# Tuning a minibinder against bleomycin resistance protein

The target is bleomycin resistance protein: MSTHRNLTDQTIPILPSRSIAQTLAFYRRLGFEGDAHPHDAGYAIVRRGDVELHFFAHPDLDPAACYAGCYLRVGDVDGIYAAMQVAALPQRGIPRIDPVRDKPWGMREFAIVDESGNLLRIGQVTADD

Starting binder: RKYTAEELVEIVKKEEPIKEELKDRKVVSYEVKGNQVTLHLDDGAKLIAYIRDGKIIDYNLYG

Modelled complex:
Amino acid sequence: MSTHRNLTDQTIPILPSRSIAQTLAFYRRLGFEGDAHPHDAGYAIVRRGDVELHFFAHPDLDPAACYAGCYLRVGDVDGIYAAMQVAALPQRGIPRIDPVRDKPWGMREFAIVDESGNLLRIGQVTADD
Amino acid sequence: RKYTAEELVEIVKKEEPIKEELKDRKVVSYEVKGNQVTLHLDDGAKLIAYIRDGKIIDYNLYG
């Protein structure tokens, strides 16, 4: 058994989930691995490479009214976008995948909206300023 | 230095990634509150953009 230990400070988003089981299945389609917490079935932990996300059960959440989200700064946004295309998410509605584009704030970025309405912005700093 | 609501809406509509987002959609109405521009789209979605000094500093698609 190996334990990953990061010697730098990190931030880990804790996001609401309408269904922990459905959220685990959704994020596994995006290449995350994870499970519910062994002592709390209403809490999930998923990882994809160095990215870690937690989810807390909120079964009454209305996805259209969800304000939660996070920004994932990544080293290879195009590679991650291509890998996540395998999930065949729609381009409109909830859930969805928005197309990767160069943004006016210096990022190449796309977005995932998950089934609970969480907005994951996934971006890489562009070299051309 | 100060932009009218109509000028802010045009700045948003002309931004290249936004033009691509709106390619197959119609803007049915808009709201401007300070530096926030909201474009209501014909499929029920909203594009919300923030502008400072004539430049878009953030936007995303909601709904």
């Amino acid at each position: 058994m190996s334990t990953h230990r990061n010697l730098t400070d990190q931030t880990i988003p804790i996001l609401p989930s309408r269904s922990i089981a459905q959220t685990l299945a959704f994020y596994r389609r995006l290449g995350f691995e994870g499970d519910a917490h062994p002592h709390d079935a209403g809490y999930a932990i998923v990882r994809r490479g160095d990215v870690e996300l937690h989810f807390f059960a909120h079964p009454d959440l209305d996805p259209a009214a969800c304000y939660a989200g996070c920004y994932l700064r990544v080293g290879d946004v195009d590679g991650i976008y291509a890998a996540m295309q395998v999930a065949a998410l729609p381009q409109r509605g909830i859930p969805r995948i928005d197309p990767v584009r160069d943004k006016p704030w210096g990022m190449r970025e796309f977005a995932i909206v998950d089934e609970s309405g969480n907005l994951l912005r996934i971006g890489q700093v562009t070299a051309d300023d | 230095r100060k932009y009218t609501a109509e000028e802010l809406v045009e700045i948003v509509k002309k931004e290249e990634p936004i033009k691509e987002e709106l390619k197959d959609r119609k803007v049915v109405s808009y709201e401007v509150k300070g530096n926030q521009v909201t474009l209501h789209l014909d499929d029920g979605a909203k594009l919300i953009a923030y502008i400072r000094d004539g430049k878009i500093i953030d936007y995303n698609l909601y709904g």

Every structure and binding effect described here is a computed prediction, not a measurement.

## Round 1

Swapping the binder's arginine 25 to glutamine and tyrosine 59 to glutamate is predicted to be deleterious. Position 25 lies in a loop, 59 in strand 4. Neither this variant nor its parent, the starting design, docks convincingly, so contacts cannot explain the result.

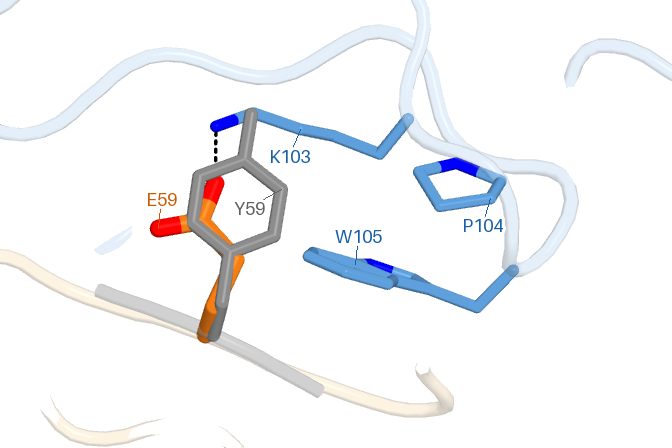
Tyrosine 59 to glutamate, old side chain gray and new orange, with target Lys103, Pro104 and Trp105 in blue. Dashes in these pictures mark polar contacts in a single prediction; a bond that most other predictions lack is treated as absent in the text.

## Round 2

With tyrosine 59 to isoleucine alone, predicted binding is weaker. Placement on the target remains uncertain, but since isoleucine suits strands and is hydrophobic, tyrosine's ring or hydroxyl may offer something more.

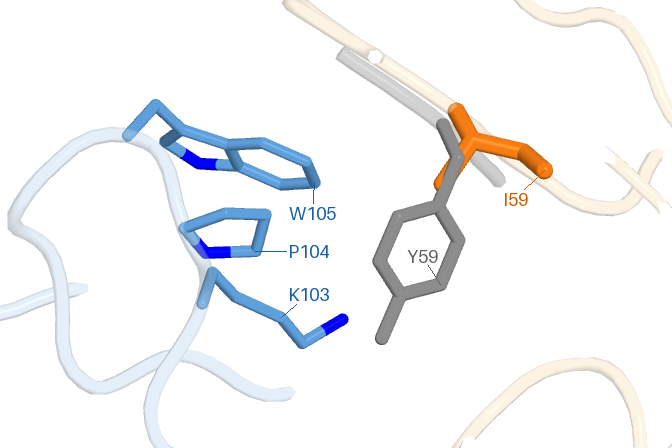
Tyrosine 59 to isoleucine, with target Lys103, Pro104 and Trp105.

## Round 3

Arginine 25 to valine plus tyrosine 59 to alanine gives a design less likely to bind, by the model. Both side chains shrink, and again there is no dependable complex to inspect. The starting design remains the parent.

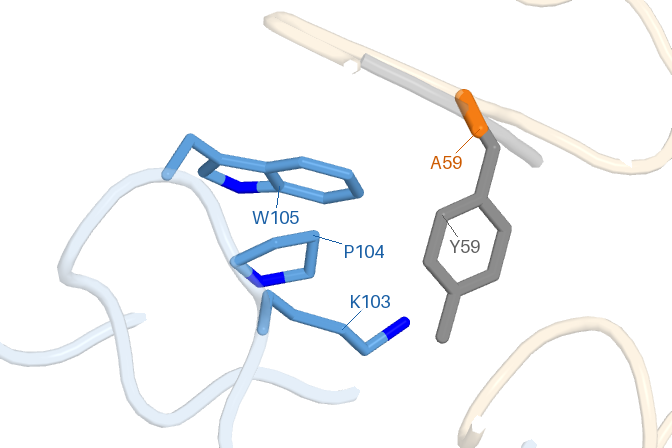
Tyrosine 59 to alanine, near target Lys103, Pro104 and Trp105.

## Round 4

Glutamate 21 to aspartate, in helix 2, is expected to give a far stronger binder, and it becomes the parent. The binder now adopts a defined position, its Asp21 forming a salt bridge with target Arg101. The charge is unchanged, so the shorter, less flexible side chain may simply position it better.

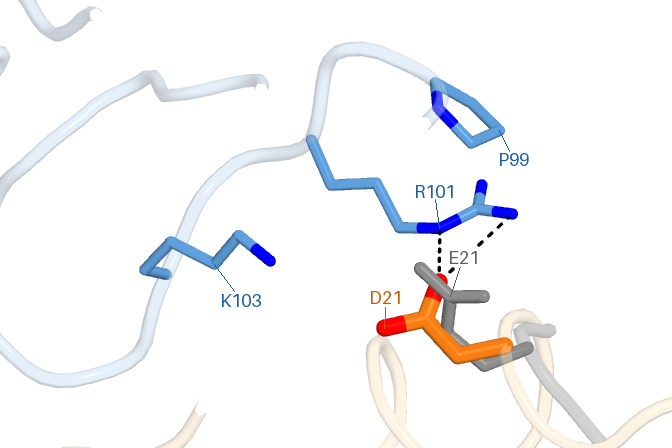
Glutamate 21 to aspartate, with target Pro99, Arg101 and Lys103.

## Round 5

After leucine 61 to lysine, in strand 4, predicted affinity decreases, so the parent stands. Lys61 keeps the backbone hydrogen bond to target Arg96 and adds a salt bridge to target Asp98, but brings positive charge near Arg96. Binder Ile56 also leaves target Pro104. These costs may outweigh that bridge and new contacts with target Tyr67, Arg92 and Leu119.

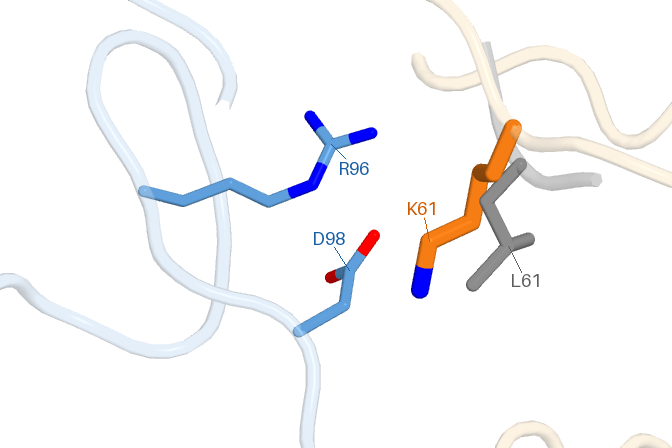
Leucine 61 to lysine, with target Arg96 and Asp98.

## Round 6

Proline 17 to serine, in helix 2, is predicted to be beneficial and is kept. Either residue rests against target Arg101, but binder Asp21 now packs there too. Removing proline's rigid ring plausibly lets the helix settle against that arginine.

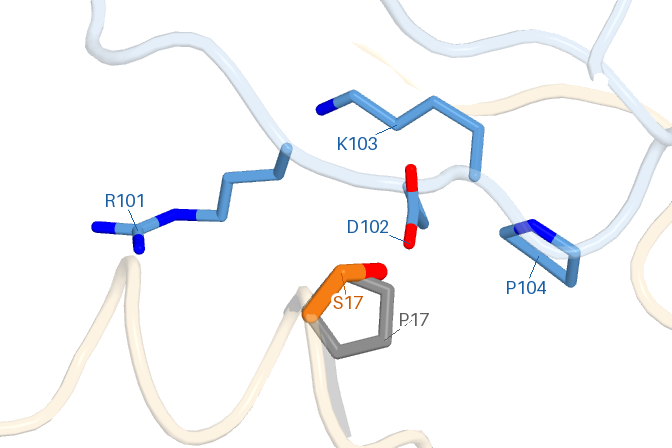
Proline 17 to serine, beside target Arg101 through Pro104.

## Round 7

Aspartate 43 to histidine with aspartate 58 to methionine makes predicted binding far weaker. In the parent, loop residue Asp43 pairs with target Arg92, and Asp58 on strand 4 with target Arg121. Without those negative charges the binder has no reliable placement, though neither swap can be blamed individually.

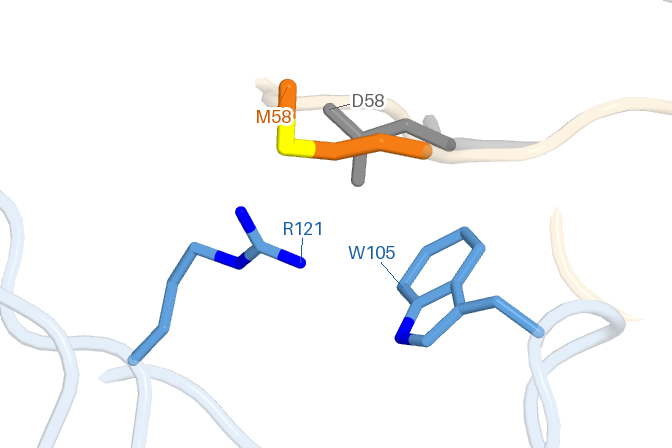
Aspartate 58 to methionine, with target Trp105 and Arg121.

## Round 8

Glutamate 15 to aspartate, in a loop, sharply decreases predicted affinity. Glu15 leans on target Pro104, which the shorter Asp15 apparently cannot reach. Binder Ser17 and Asp21 also stop packing against target Arg101, and new contacts with target Gln91, Leu119 and Arg121 do not compensate.

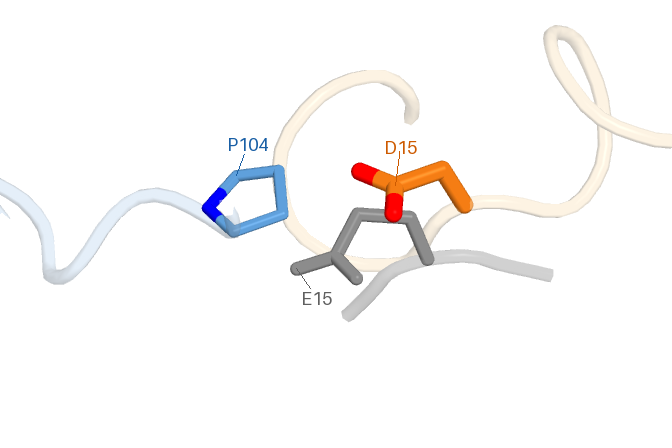
Glutamate 15 to aspartate, with target Pro104.

## Round 9

With serine 17 to phenylalanine and arginine 25 to glutamate, the design is much less likely to bind, by the model. Binder Arg25 lies against target Arg92, so reversing its charge looks attractive, yet no trustworthy complex emerges. Phenylalanine may be too bulky where Ser17 meets target Arg101, but the effects cannot be separated.

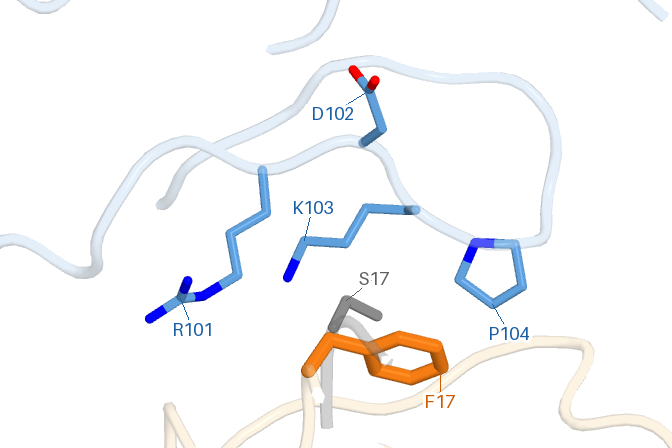
Serine 17 to phenylalanine, beside target Arg101 through Pro104.

## Round 10

Asparagine 60 to glutamate plus tyrosine 62 to arginine, both in strand 4, is predicted to be neutral, and the parent stays. The old residues only graze the target. Glu60 contacts target Leu119 and pairs with Arg121, while Arg62 lies against target Tyr67 and Leu119 and hydrogen-bonds to the backbone of Cys66, Tyr67 and Ala68. Losses may cancel these gains: binder Asp43 gives up its bridge to target Arg92, and Asp21 its packing against target Arg101.

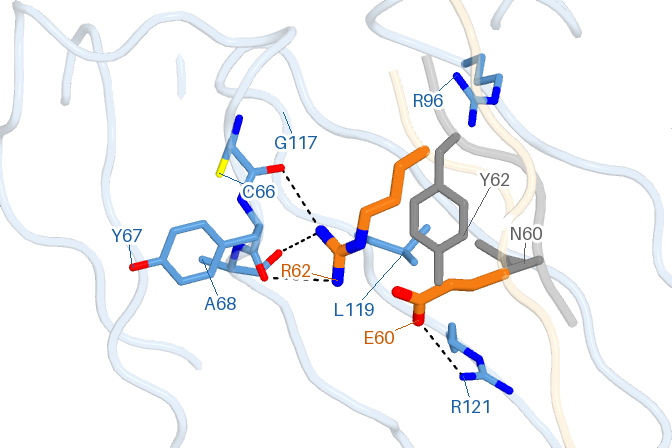
Tyrosine 62 to arginine and asparagine 60 to glutamate, with target Cys66 through Ala68, Leu119 and Arg121.

## Round 11

Asparagine 60 to phenylalanine with tyrosine 62 to arginine strengthens predicted binding, and both are carried forward. Phe60 packs against target Leu119 and Arg121. Arg62 repeats its round 10 contacts and also reaches the backbone of target Gly117. Only position 60 differs from that variant, suggesting that this patch prefers a ring over its greasy surface to an extra salt bridge.

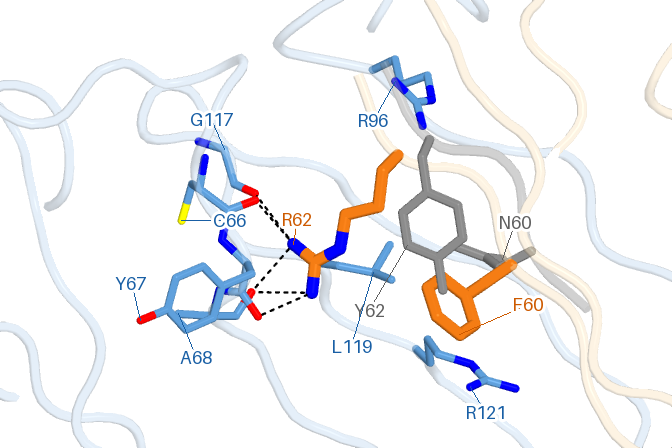
Tyrosine 62 to arginine and asparagine 60 to phenylalanine, with target Cys66 through Ala68, Gly117, Leu119 and Arg121.

## Round 12

Aspartate 21 to tryptophan and isoleucine 56 to tyrosine together are predicted to be strongly deleterious. Trp21 trades salt bridges with target Arg101 and Lys103 for packing against Asp98 and Pro99, and binder Tyr59 loses its hydrogen bond to target Lys103. Position 56, on strand 4, still touches target Pro104, so the lost acid is the likelier cause.

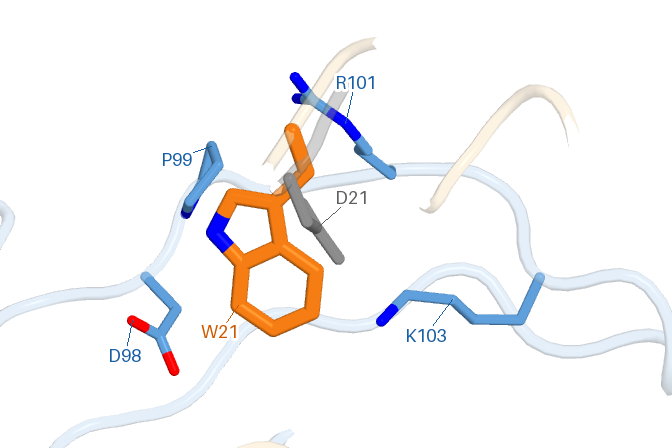
Aspartate 21 to tryptophan, with target Asp98, Pro99, Arg101 and Lys103.

## Round 13

Arginine 62 to phenylalanine is expected to give a much weaker binder. The ring preserves packing against target Tyr67 and Leu119 but cannot hydrogen-bond to the backbone of Cys66, Tyr67, Ala68 or Gly117. This lone swap points to arginine's hydrogen-bond donors as the valuable feature.

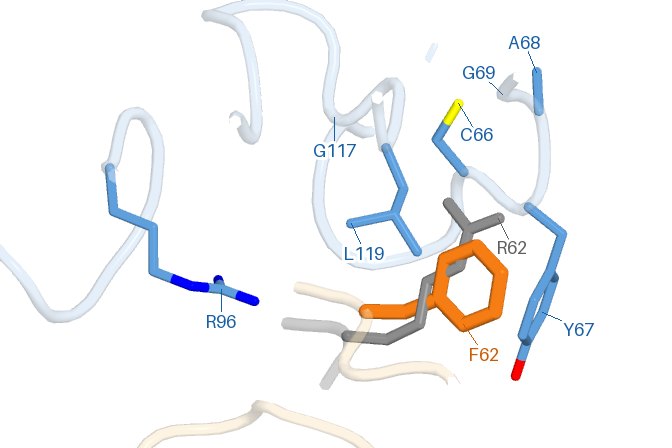
Arginine 62 to phenylalanine, with target Cys66 through Gly69, Gly117 and Leu119.

## Round 14

With arginine 25 to tyrosine and leucine 61 to lysine, predicted affinity increases, and both swaps join the parent. Tyr25 still packs against target Arg92 but no longer repels it, and binder Asp42 gains a salt bridge there. Lys61 behaves as in round 5, while Arg62 lets go of target Gly117. Because lysine alone is unfavorable on an earlier parent, the tyrosine may drive the gain, but it is not tested separately.

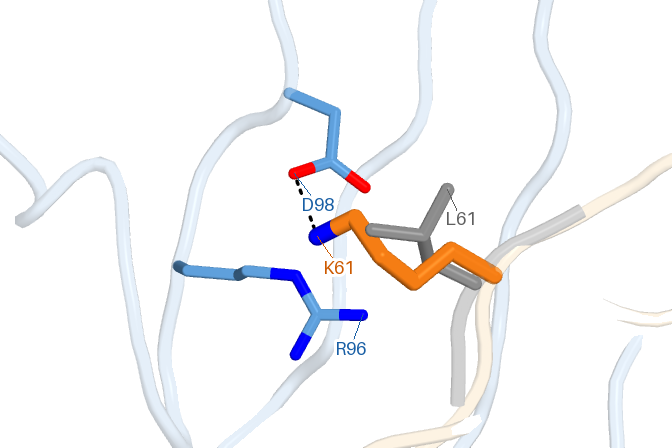
Leucine 61 to lysine, beside target Arg96 and Asp98.

## Round 15

Tyrosine 50 to histidine leaves predicted binding about the same and is not kept. Neither side chain at this strand 3 position makes lasting contact with the target, which fits that indifference.

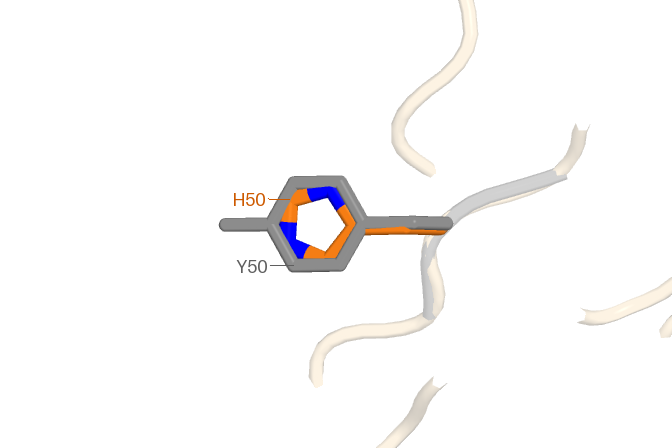
Tyrosine 50 to histidine, with no target residue near enough to draw.

## Round 16

Aspartate 58 to tyrosine makes the design far less likely to bind, by the model. The acid that pairs with target Arg121 is gone, and so is any well-defined docking. Together with round 7, this suggests the bridge is an anchor, though tyrosine's bulk could also interfere.

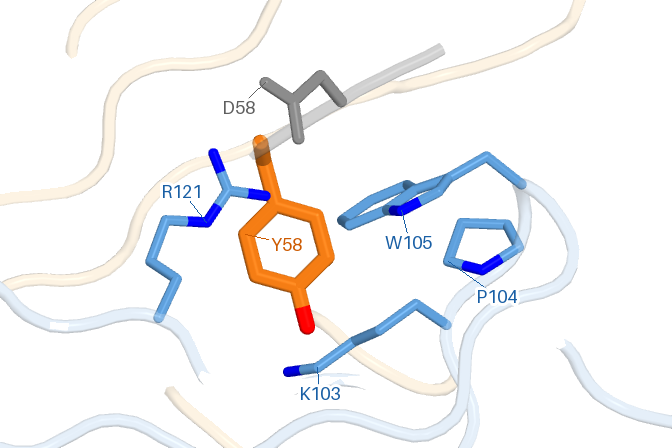
Aspartate 58 to tyrosine, overlaid on the parent's pose, with target Lys103 through Trp105 and Arg121.

## Round 17

Aspartate 58 to glutamate plus tyrosine 59 to isoleucine greatly weakens predicted binding. Glu58 keeps the bridge to target Arg121. Ile59 still touches target Trp105, but lacks tyrosine's packing and hydrogen bond with Lys103 and its backbone hydrogen bond to Arg121. Helix 2 also loses contacts with target Arg101 and Lys103. Round 2 makes the missing tyrosine the main suspect, although the longer acid may contribute.

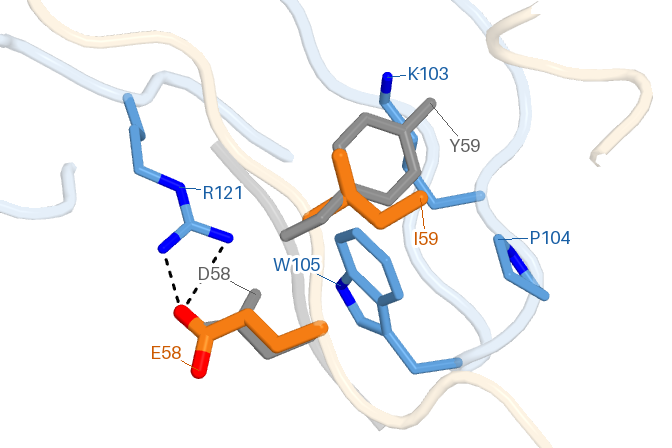
Tyrosine 59 to isoleucine and aspartate 58 to glutamate, with target Lys103 through Trp105 and Arg121.

## Round 18

Aspartate 43 to tyrosine is predicted to be deleterious and is dropped. Tyr43 packs against and hydrogen-bonds to target Arg92, but the salt bridges from binder positions 42 and 43 disappear. Neutral contact seems a poor substitute for charge here, even with binder Arg62 regaining target Gly117.

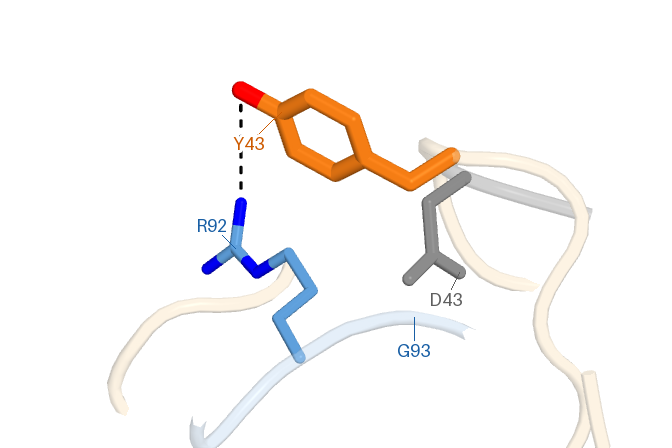
Aspartate 43 to tyrosine, with target Arg92 and Gly93.

## What this target wants

The best design comes from round 14 and is expected to be a far stronger binder than the start. It carries Ser17, Asp21, Tyr25, Phe60, Lys61 and Arg62.

Final sequence: RKYTAEELVEIVKKEESIKEDLKDYKVVSYEVKGNQVTLHLDDGAKLIAYIRDGKIIDYFKRG

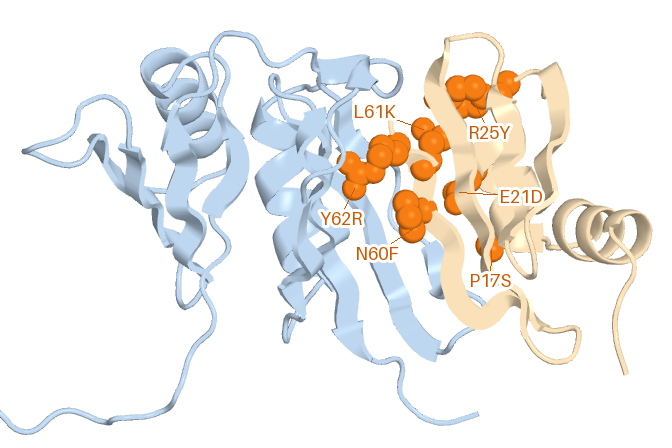
The final complex, target pale blue and binder pale orange, with changed side chains as orange spheres.

The predictions favor binder acids facing the target's basic residues: Asp21 at Arg101 and Lys103, Asp42 and Asp43 at Arg92, and Asp58 at Arg121. Length matters too, with aspartate preferred at 21 but glutamate at 15, beside target Pro104. Serine suits position 17, and neutral tyrosine appears to suit 25.

Along strand 4, they favor Tyr59 against target Lys103 and Trp105, Phe60 over target Leu119 and Arg121, and Arg62 donating hydrogen bonds to the target's Cys66 to Ala68 loop. Position 61 holds target Arg96 through a backbone hydrogen bond, with no clear case for lysine itself.

By the model, the swaps to avoid are those that replace bridging aspartates with bulky neutral residues, shorten Glu15, or reduce Tyr59 or Arg62 to purely hydrophobic side chains.